Mutating a nanobody against a Bacillales DinB-like protein

This site on the DinB-like domain-containing protein from Bacillales posed a problem of mixed chemistry. Acidic and basic side chains lay close together on a largely helical surface, among small residues and a tryptophan, so a binder had to pair with polar groups and cover nonpolar patches without crowding like charges.

Target sequence: MREENIFKQLETVRNITVELLETIHETKWDAIPEGFRNNIRWNAGHILTIQELFANGFHSISKNLPGRYLDYFSKDTSPANWGEQAPSKEELLRLLKDQSAWIRTACEGNLEQKLDKPFRGFETFGELLLFGSFHEGLHTGIINAQDKIVSEHK

Starting nanobody (VHH): QVQLVETGGGLVQAGGSLRLSCVASGGTDSIKVTGWFRQAPGKERDFVAGIITDYGNTYYQDSVKGRFTISRDNAKNTVYLQMNSLKPEDTAVYYCKATLRDPRTGRYLGSVWGRGTLVTVSS

Folding the sequences together gives this model.
Amino acid sequence: MREENIFKQLETVRNITVELLETIHETKWDAIPEGFRNNIRWNAGHILTIQELFANGFHSISKNLPGRYLDYFSKDTSPANWGEQAPSKEELLRLLKDQSAWIRTACEGNLEQKLDKPFRGFETFGELLLFGSFHEGLHTGIINAQDKIVSEHK
Amino acid sequence: QVQLVETGGGLVQAGGSLRLSCVASGGTDSIKVTGWFRQAPGKERDFVAGIITDYGNTYYQDSVKGRFTISRDNAKNTVYLQMNSLKPEDTAVYYCKATLRDPRTGRYLGSVWGRGTLVTVSS
């Protein structure tokens, strides 16, 4: 089934993200390596927050993330914008591990439904979720790079 | 192997309340998410609310948020949907769904549905 391929992609990429993050000690999550404007914590929160927004493109599903996640992790934000303590590694991993399961539960059977407004030429919720998986891959690659830099140079 | 049985449906006047129950049996250790869906006459089956087994995180359709509450009793393998302030547009067959994952690996094992329970809300 085409829908199953989308969910499998989302879940496989998320597993890769989670496995990487689990190996990175939390003391490394806040370093901003040279050449970057953000850190591992920001990228983990960004992956979670953006995929939640894409999944909520159904308009019928309330967001479950705390409100400050949008303020902290949206496009064009950075750790410098964090007015309160940012979410812990434990909290972010818990939410990341759960997200693909609730997305499948809520969205299964409905991926062909149309968005209220097209996004980047995508017209269906399934297309948007698949783009979200690509987006996750970009940021997981950034996390991997940041980890290597921090581990070598701190 | 996992089986779900819904109960608690019935006829109720607008403004009233009902509590639906979804009792799971069989290999319940594999249940990762339990959700409630509804299908009104002539419409597709639509998500209502869901709960994650491990952490109890909950999700709601916007139209029911604040009126419906999903909860879980782990000891009884039962998920409840408390429906308050019912409206005629809430009239539907309500279905329980479980998404199954291997508890060791997280691999998706399929989804199972209950048979449904009818909720009718009169004006």

All structures and binding changes here came from computation, not experiment. Numbering runs sequentially along each chain, without an antibody scheme. Every mutation was in the nanobody, and "the parent sequence" means the best design at that point.

1. Y108L replaced a CDR3 tyrosine that lay against target R104 and hydrogen-bonded to target E108. Computed binding went down sharply. No reliable complex emerged, but leucine has neither the flat ring nor the hydroxyl, so losing either could have mattered.

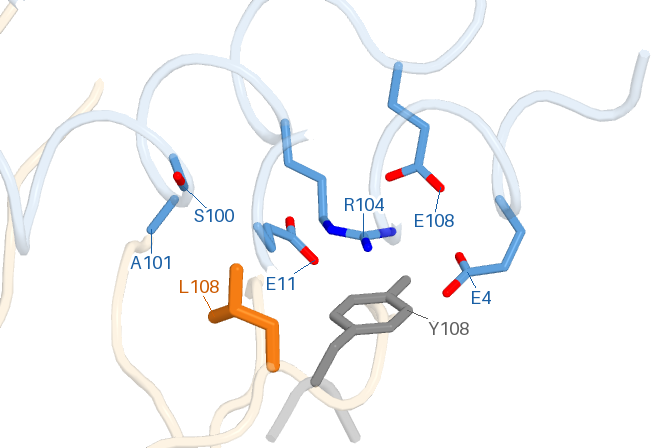
Y108L near target R104 and E108, with the old side chain in gray, the new one in orange and target residues in blue. In every panel, a dashed line is a polar contact in that particular model; the text goes by what most predictions agree on, which may be fewer bonds.

2. K97M changed a CDR3 lysine that formed a salt bridge with target E108 and a hydrogen bond to the backbone of target T105. The variant underperformed in silico, and its placement was uncertain. Methionine is similarly long but lacks the charged amine, which was probably the useful part.

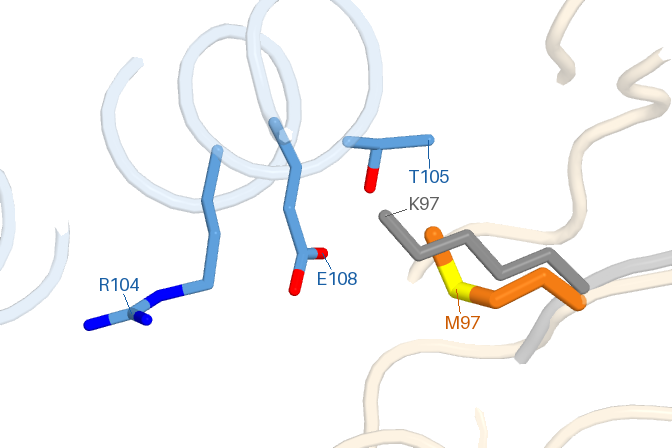
K97M beside target R104, T105 and E108.

3. S111N altered another CDR3 partner of target E108, a hydrogen-bonding serine. Predicted binding was weaker. With no dependable structure to inspect, I could only suspect that the larger amide fitted less well than the short hydroxyl.

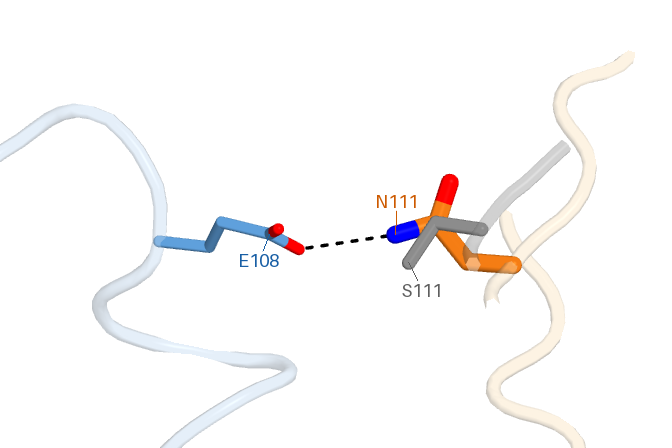
S111N beside target E108.

4. I52V trimmed a CDR2 isoleucine that rested on target D98 and W102. This variant outperformed the parent sequence in silico and was carried forward. Valine kept the D98 contact but no longer reached W102. Binder Y55 and N57 gained packing on target K97 and D98 respectively, while binder F47 and D62 lost some framework contacts with the target's S60 to S62 stretch. The smaller side chain may have let CDR2 settle against the helix.

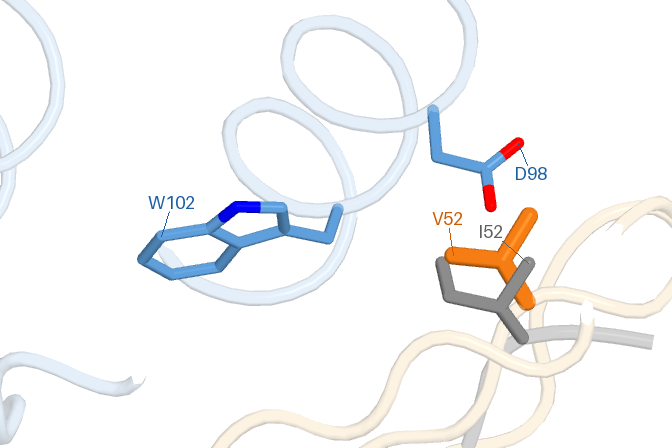
I52V with target D98 and W102.

5. T99V put a methyl in place of the CDR3 hydroxyl that hydrogen-bonded to target T105. Predicted binding was much weaker, and the complex could not be modelled with confidence. Since valine nearly matches threonine in shape, the missing hydrogen bond was the likely cause.

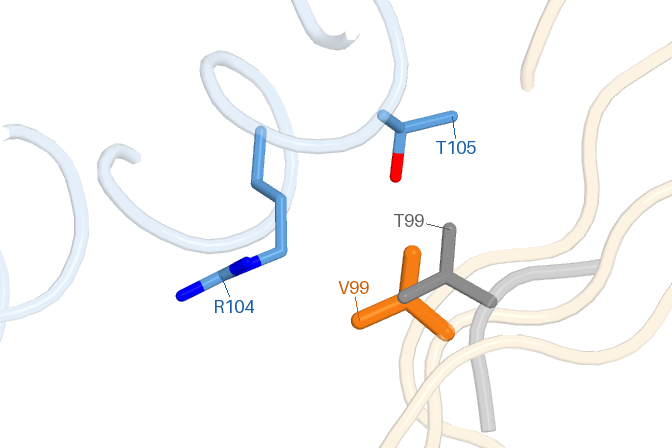
T99V near target R104 and T105.

6. Y108S exchanged the tyrosine spanning target R104 and E108 for a small residue with a hydroxyl. Computed binding fell steeply. No trustworthy pose resulted, though serine was presumably too short to put its hydroxyl where the ring had held one.

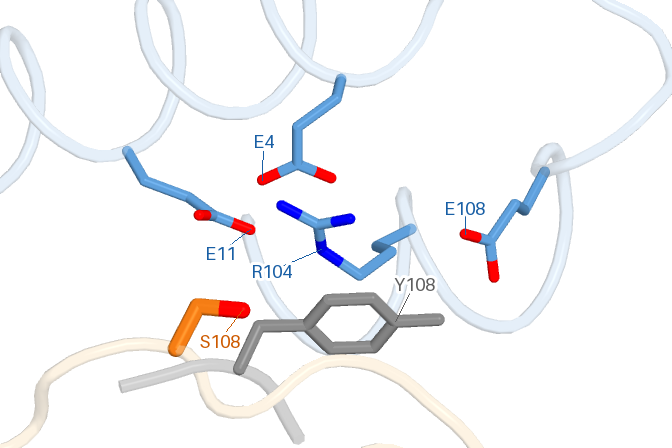
Y108S among target E4, E11, R104 and E108.

7. T99W placed an indole where threonine had hydrogen-bonded to target T105. It underperformed badly in silico and left the binding geometry unresolved. Like valine, tryptophan removed the hydroxyl, and its bulk may also have crowded the helix.

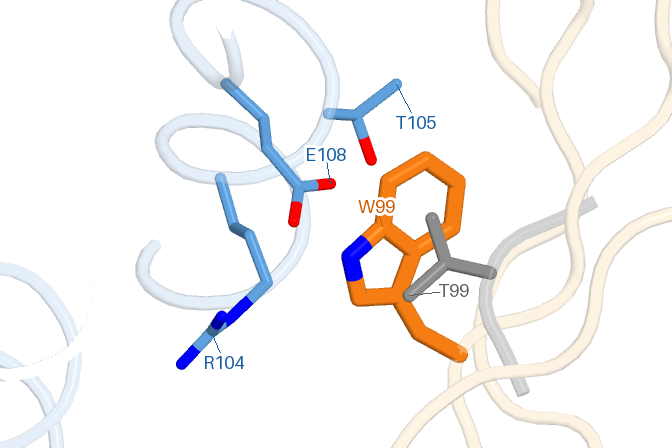
T99W near target R104, T105 and E108.

8. Y55R introduced a positive charge at a CDR2 tyrosine that touched target R94, K97 and D98. Predicted binding became far weaker. The arginine formed a salt bridge with D98, as did binder K32, but it also sat close to target R94. Repulsion there plausibly outweighed the new pairings, a hazard wherever opposite charges are neighbours on a target.

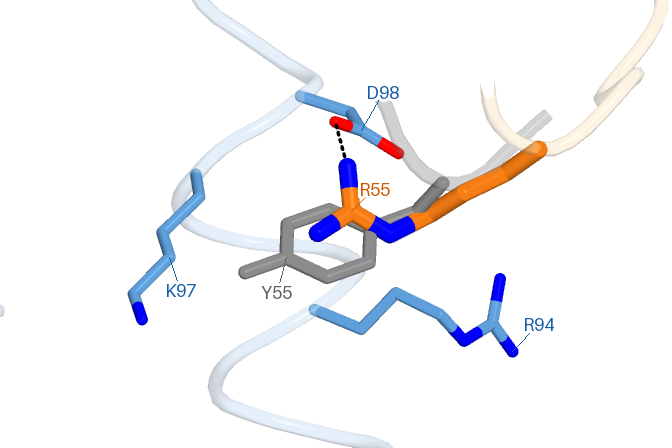
Y55R with target R94, K97 and D98.

9. Y55W enlarged the aromatic ring lying on target R94, K97 and D98. Computed binding went down. Tryptophan lay against target E91 and R94, giving up K97 and D98, and binder Y59 and Y60 lost contacts with target N64. Although the framework contacts lost with I52V returned, the larger ring seemed to disturb the seating of CDR2.

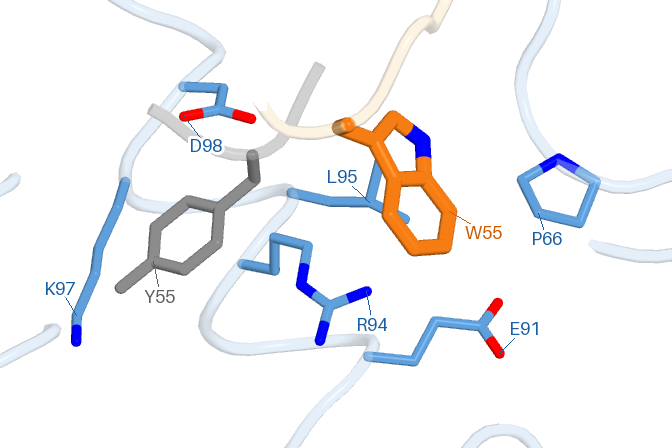
Y55W near target E91, R94, K97 and D98.

10. Y108T substituted a short, branched alcohol for the tyrosine contacting target R104 and E108. The variant greatly underperformed the parent sequence in silico. Its pose was unreliable, but the result again suggested that a hydroxyl near the backbone could not stand in for tyrosine's reach.

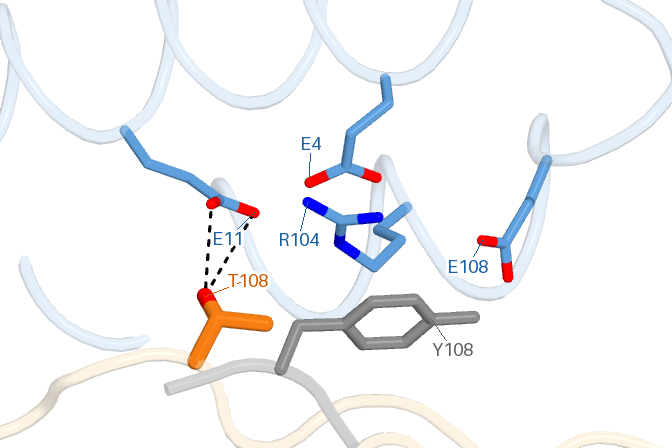
Y108T among target E4, E11, R104 and E108.

11. Y108V put a compact nonpolar side chain in place of the same ring on target R104 and its hydrogen bond to E108. Predicted binding was far weaker, with no convincing arrangement of the complex. Valine offered neither length nor a polar tip, probably a poor match for these charged neighbours.

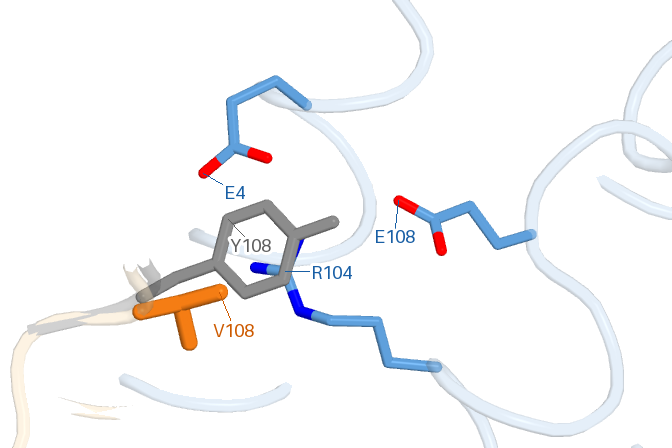
Y108V laid onto the earlier design's pose, with target E4, R104 and E108.

12. Y55S removed the CDR2 ring that covered target R94, K97 and D98. Computed binding went up, and Y55S joined I52V in the parent sequence. Serine still touched R94 and now hydrogen-bonded to D98. Binder N57 lost its packing on D98, but binder D54 also no longer sat close to that like charge. A small neutral donor apparently suited this spot, engaging the acid without repelling R94.

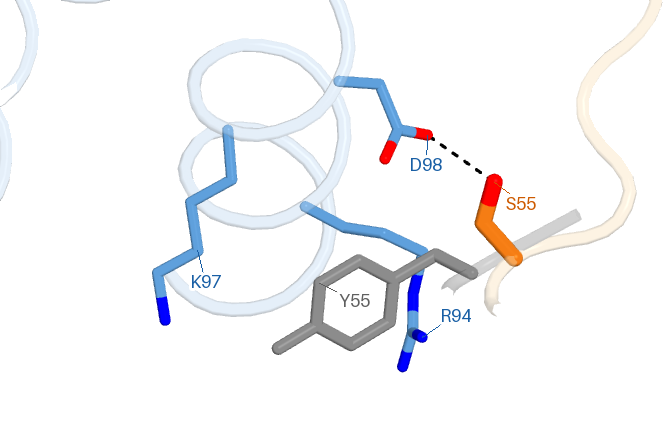
Y55S with target R94, K97 and D98.

13. Y108S, now in the parent sequence carrying S55, again shortened the residue that met target R104 and E108. Computed binding dropped a long way. This time the model could be interpreted: serine only grazed target E11 and R104 and made no bond to E108, supporting the idea that the position needed reach.

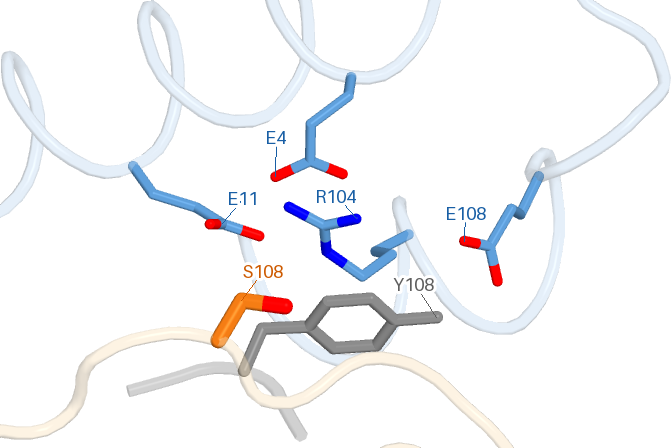
Y108S with target E4, E11, R104 and E108.

14. V33Y enlarged a CDR1 valine nestled against target A101 and T105. The variant underperformed heavily in silico and could not be placed reliably. Small target residues allow a close approach, so there may have been no room for a tyrosine ring.

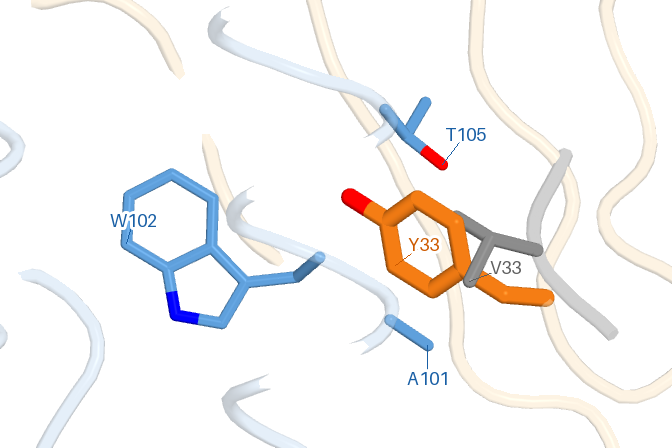
V33Y near target A101, W102 and T105.

15. K32R changed a CDR1 lysine that, in this parent sequence, leaned on target A101. Predicted binding was essentially unchanged, so lysine stayed. Arginine kept that contact and added a salt bridge to target D98. The contacts alone did not explain the lack of gain, though exposed salt bridges often barely repay the cost of shedding water.

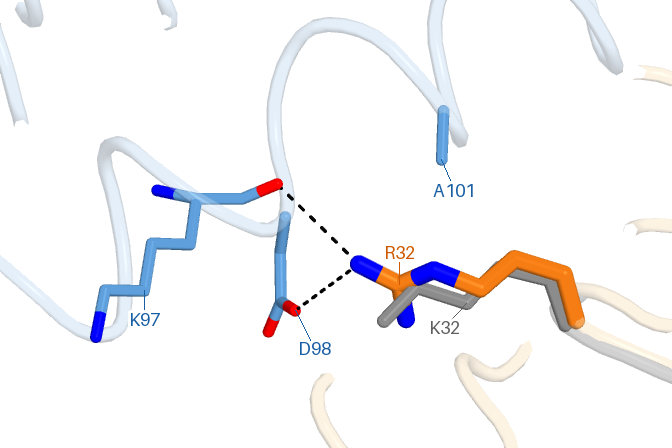
K32R beside target K97, D98 and A101.

16. Y108Q swapped the tyrosine bridging target R104 and E108 for a flexible amide. Computed binding went down, though not as steeply as with the other replacements here. Glutamine lay along R104 and hydrogen-bonded to it but missed E108, and binder S55 lost its contact with target R94. Length and polarity together probably recovered part of tyrosine's role.

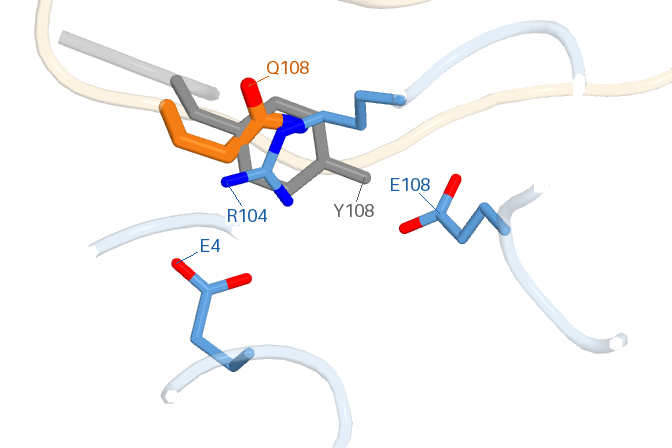
Y108Q near target E4, R104 and E108.

17. R101Y replaced a CDR3 arginine that formed a salt bridge with target E11 while lying near target R104. Predicted binding was stronger, and the mutation was kept. Tyrosine hydrogen-bonded to both E11 and R104 and rested against target E11 and A101. Relief of the repulsion from R104, together with the added packing, likely more than paid for the lost salt bridge.

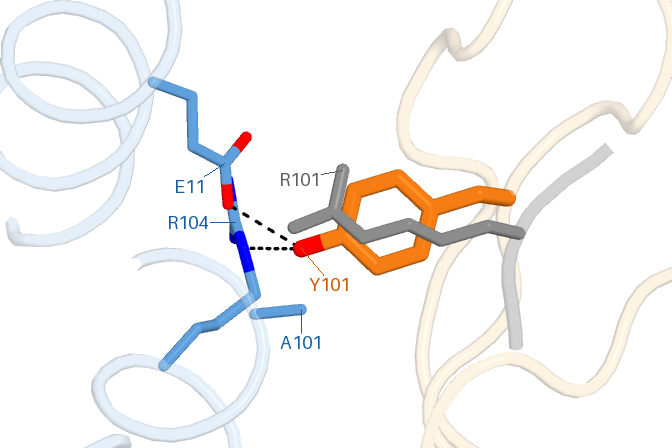
R101Y with target E11, A101 and R104.

The best design was I52V+Y55S+R101Y, which far outperformed the starting nanobody in silico and had a confidently modelled interface.

Final sequence: QVQLVETGGGLVQAGGSLRLSCVASGGTDSIKVTGWFRQAPGKERDFVAGIVTDSGNTYYQDSVKGRFTISRDNAKNTVYLQMNSLKPEDTAVYYCKATLYDPRTGRYLGSVWGRGTLVTVSS

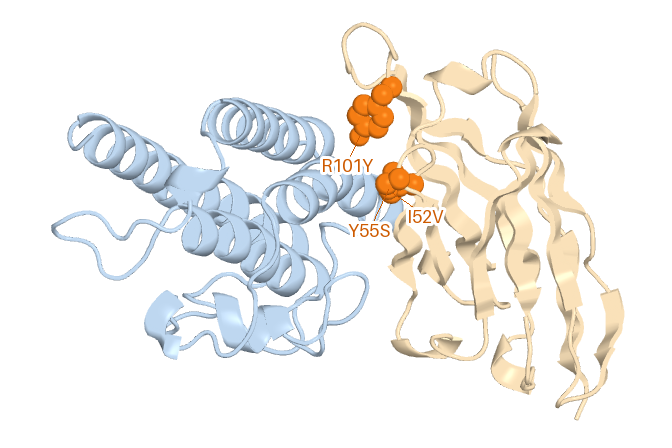
The whole final complex, with the target in pale blue, the binder in pale orange and the I52V+Y55S+R101Y side chains as orange spheres.

For this target, the predictions favored a CDR3 that kept its polar contacts: binder K97, Y108 and S111 on target E108, and binder K97 and T99 on target T105. That meant a charged amine at binder position 97, small hydroxyl side chains at 99 and 111, and tyrosine at 108, where every replacement tried did worse. In CDR1, compact V33 suited target A101 and T105, while position 32 accepted lysine or arginine. In CDR2, valine was preferred to isoleucine at 52, with binder N57 bonded to target D98 and binder Y59 covering target N64 and W102.

Where the target set an acid beside a base, the predictions favored a neutral hydroxyl: binder S55 at target R94 and D98, and binder Y101 at target E11 and R104. They argued against arginine at either position, against extra bulk at binder positions 33, 55 and 99, and against short or purely nonpolar side chains at 108.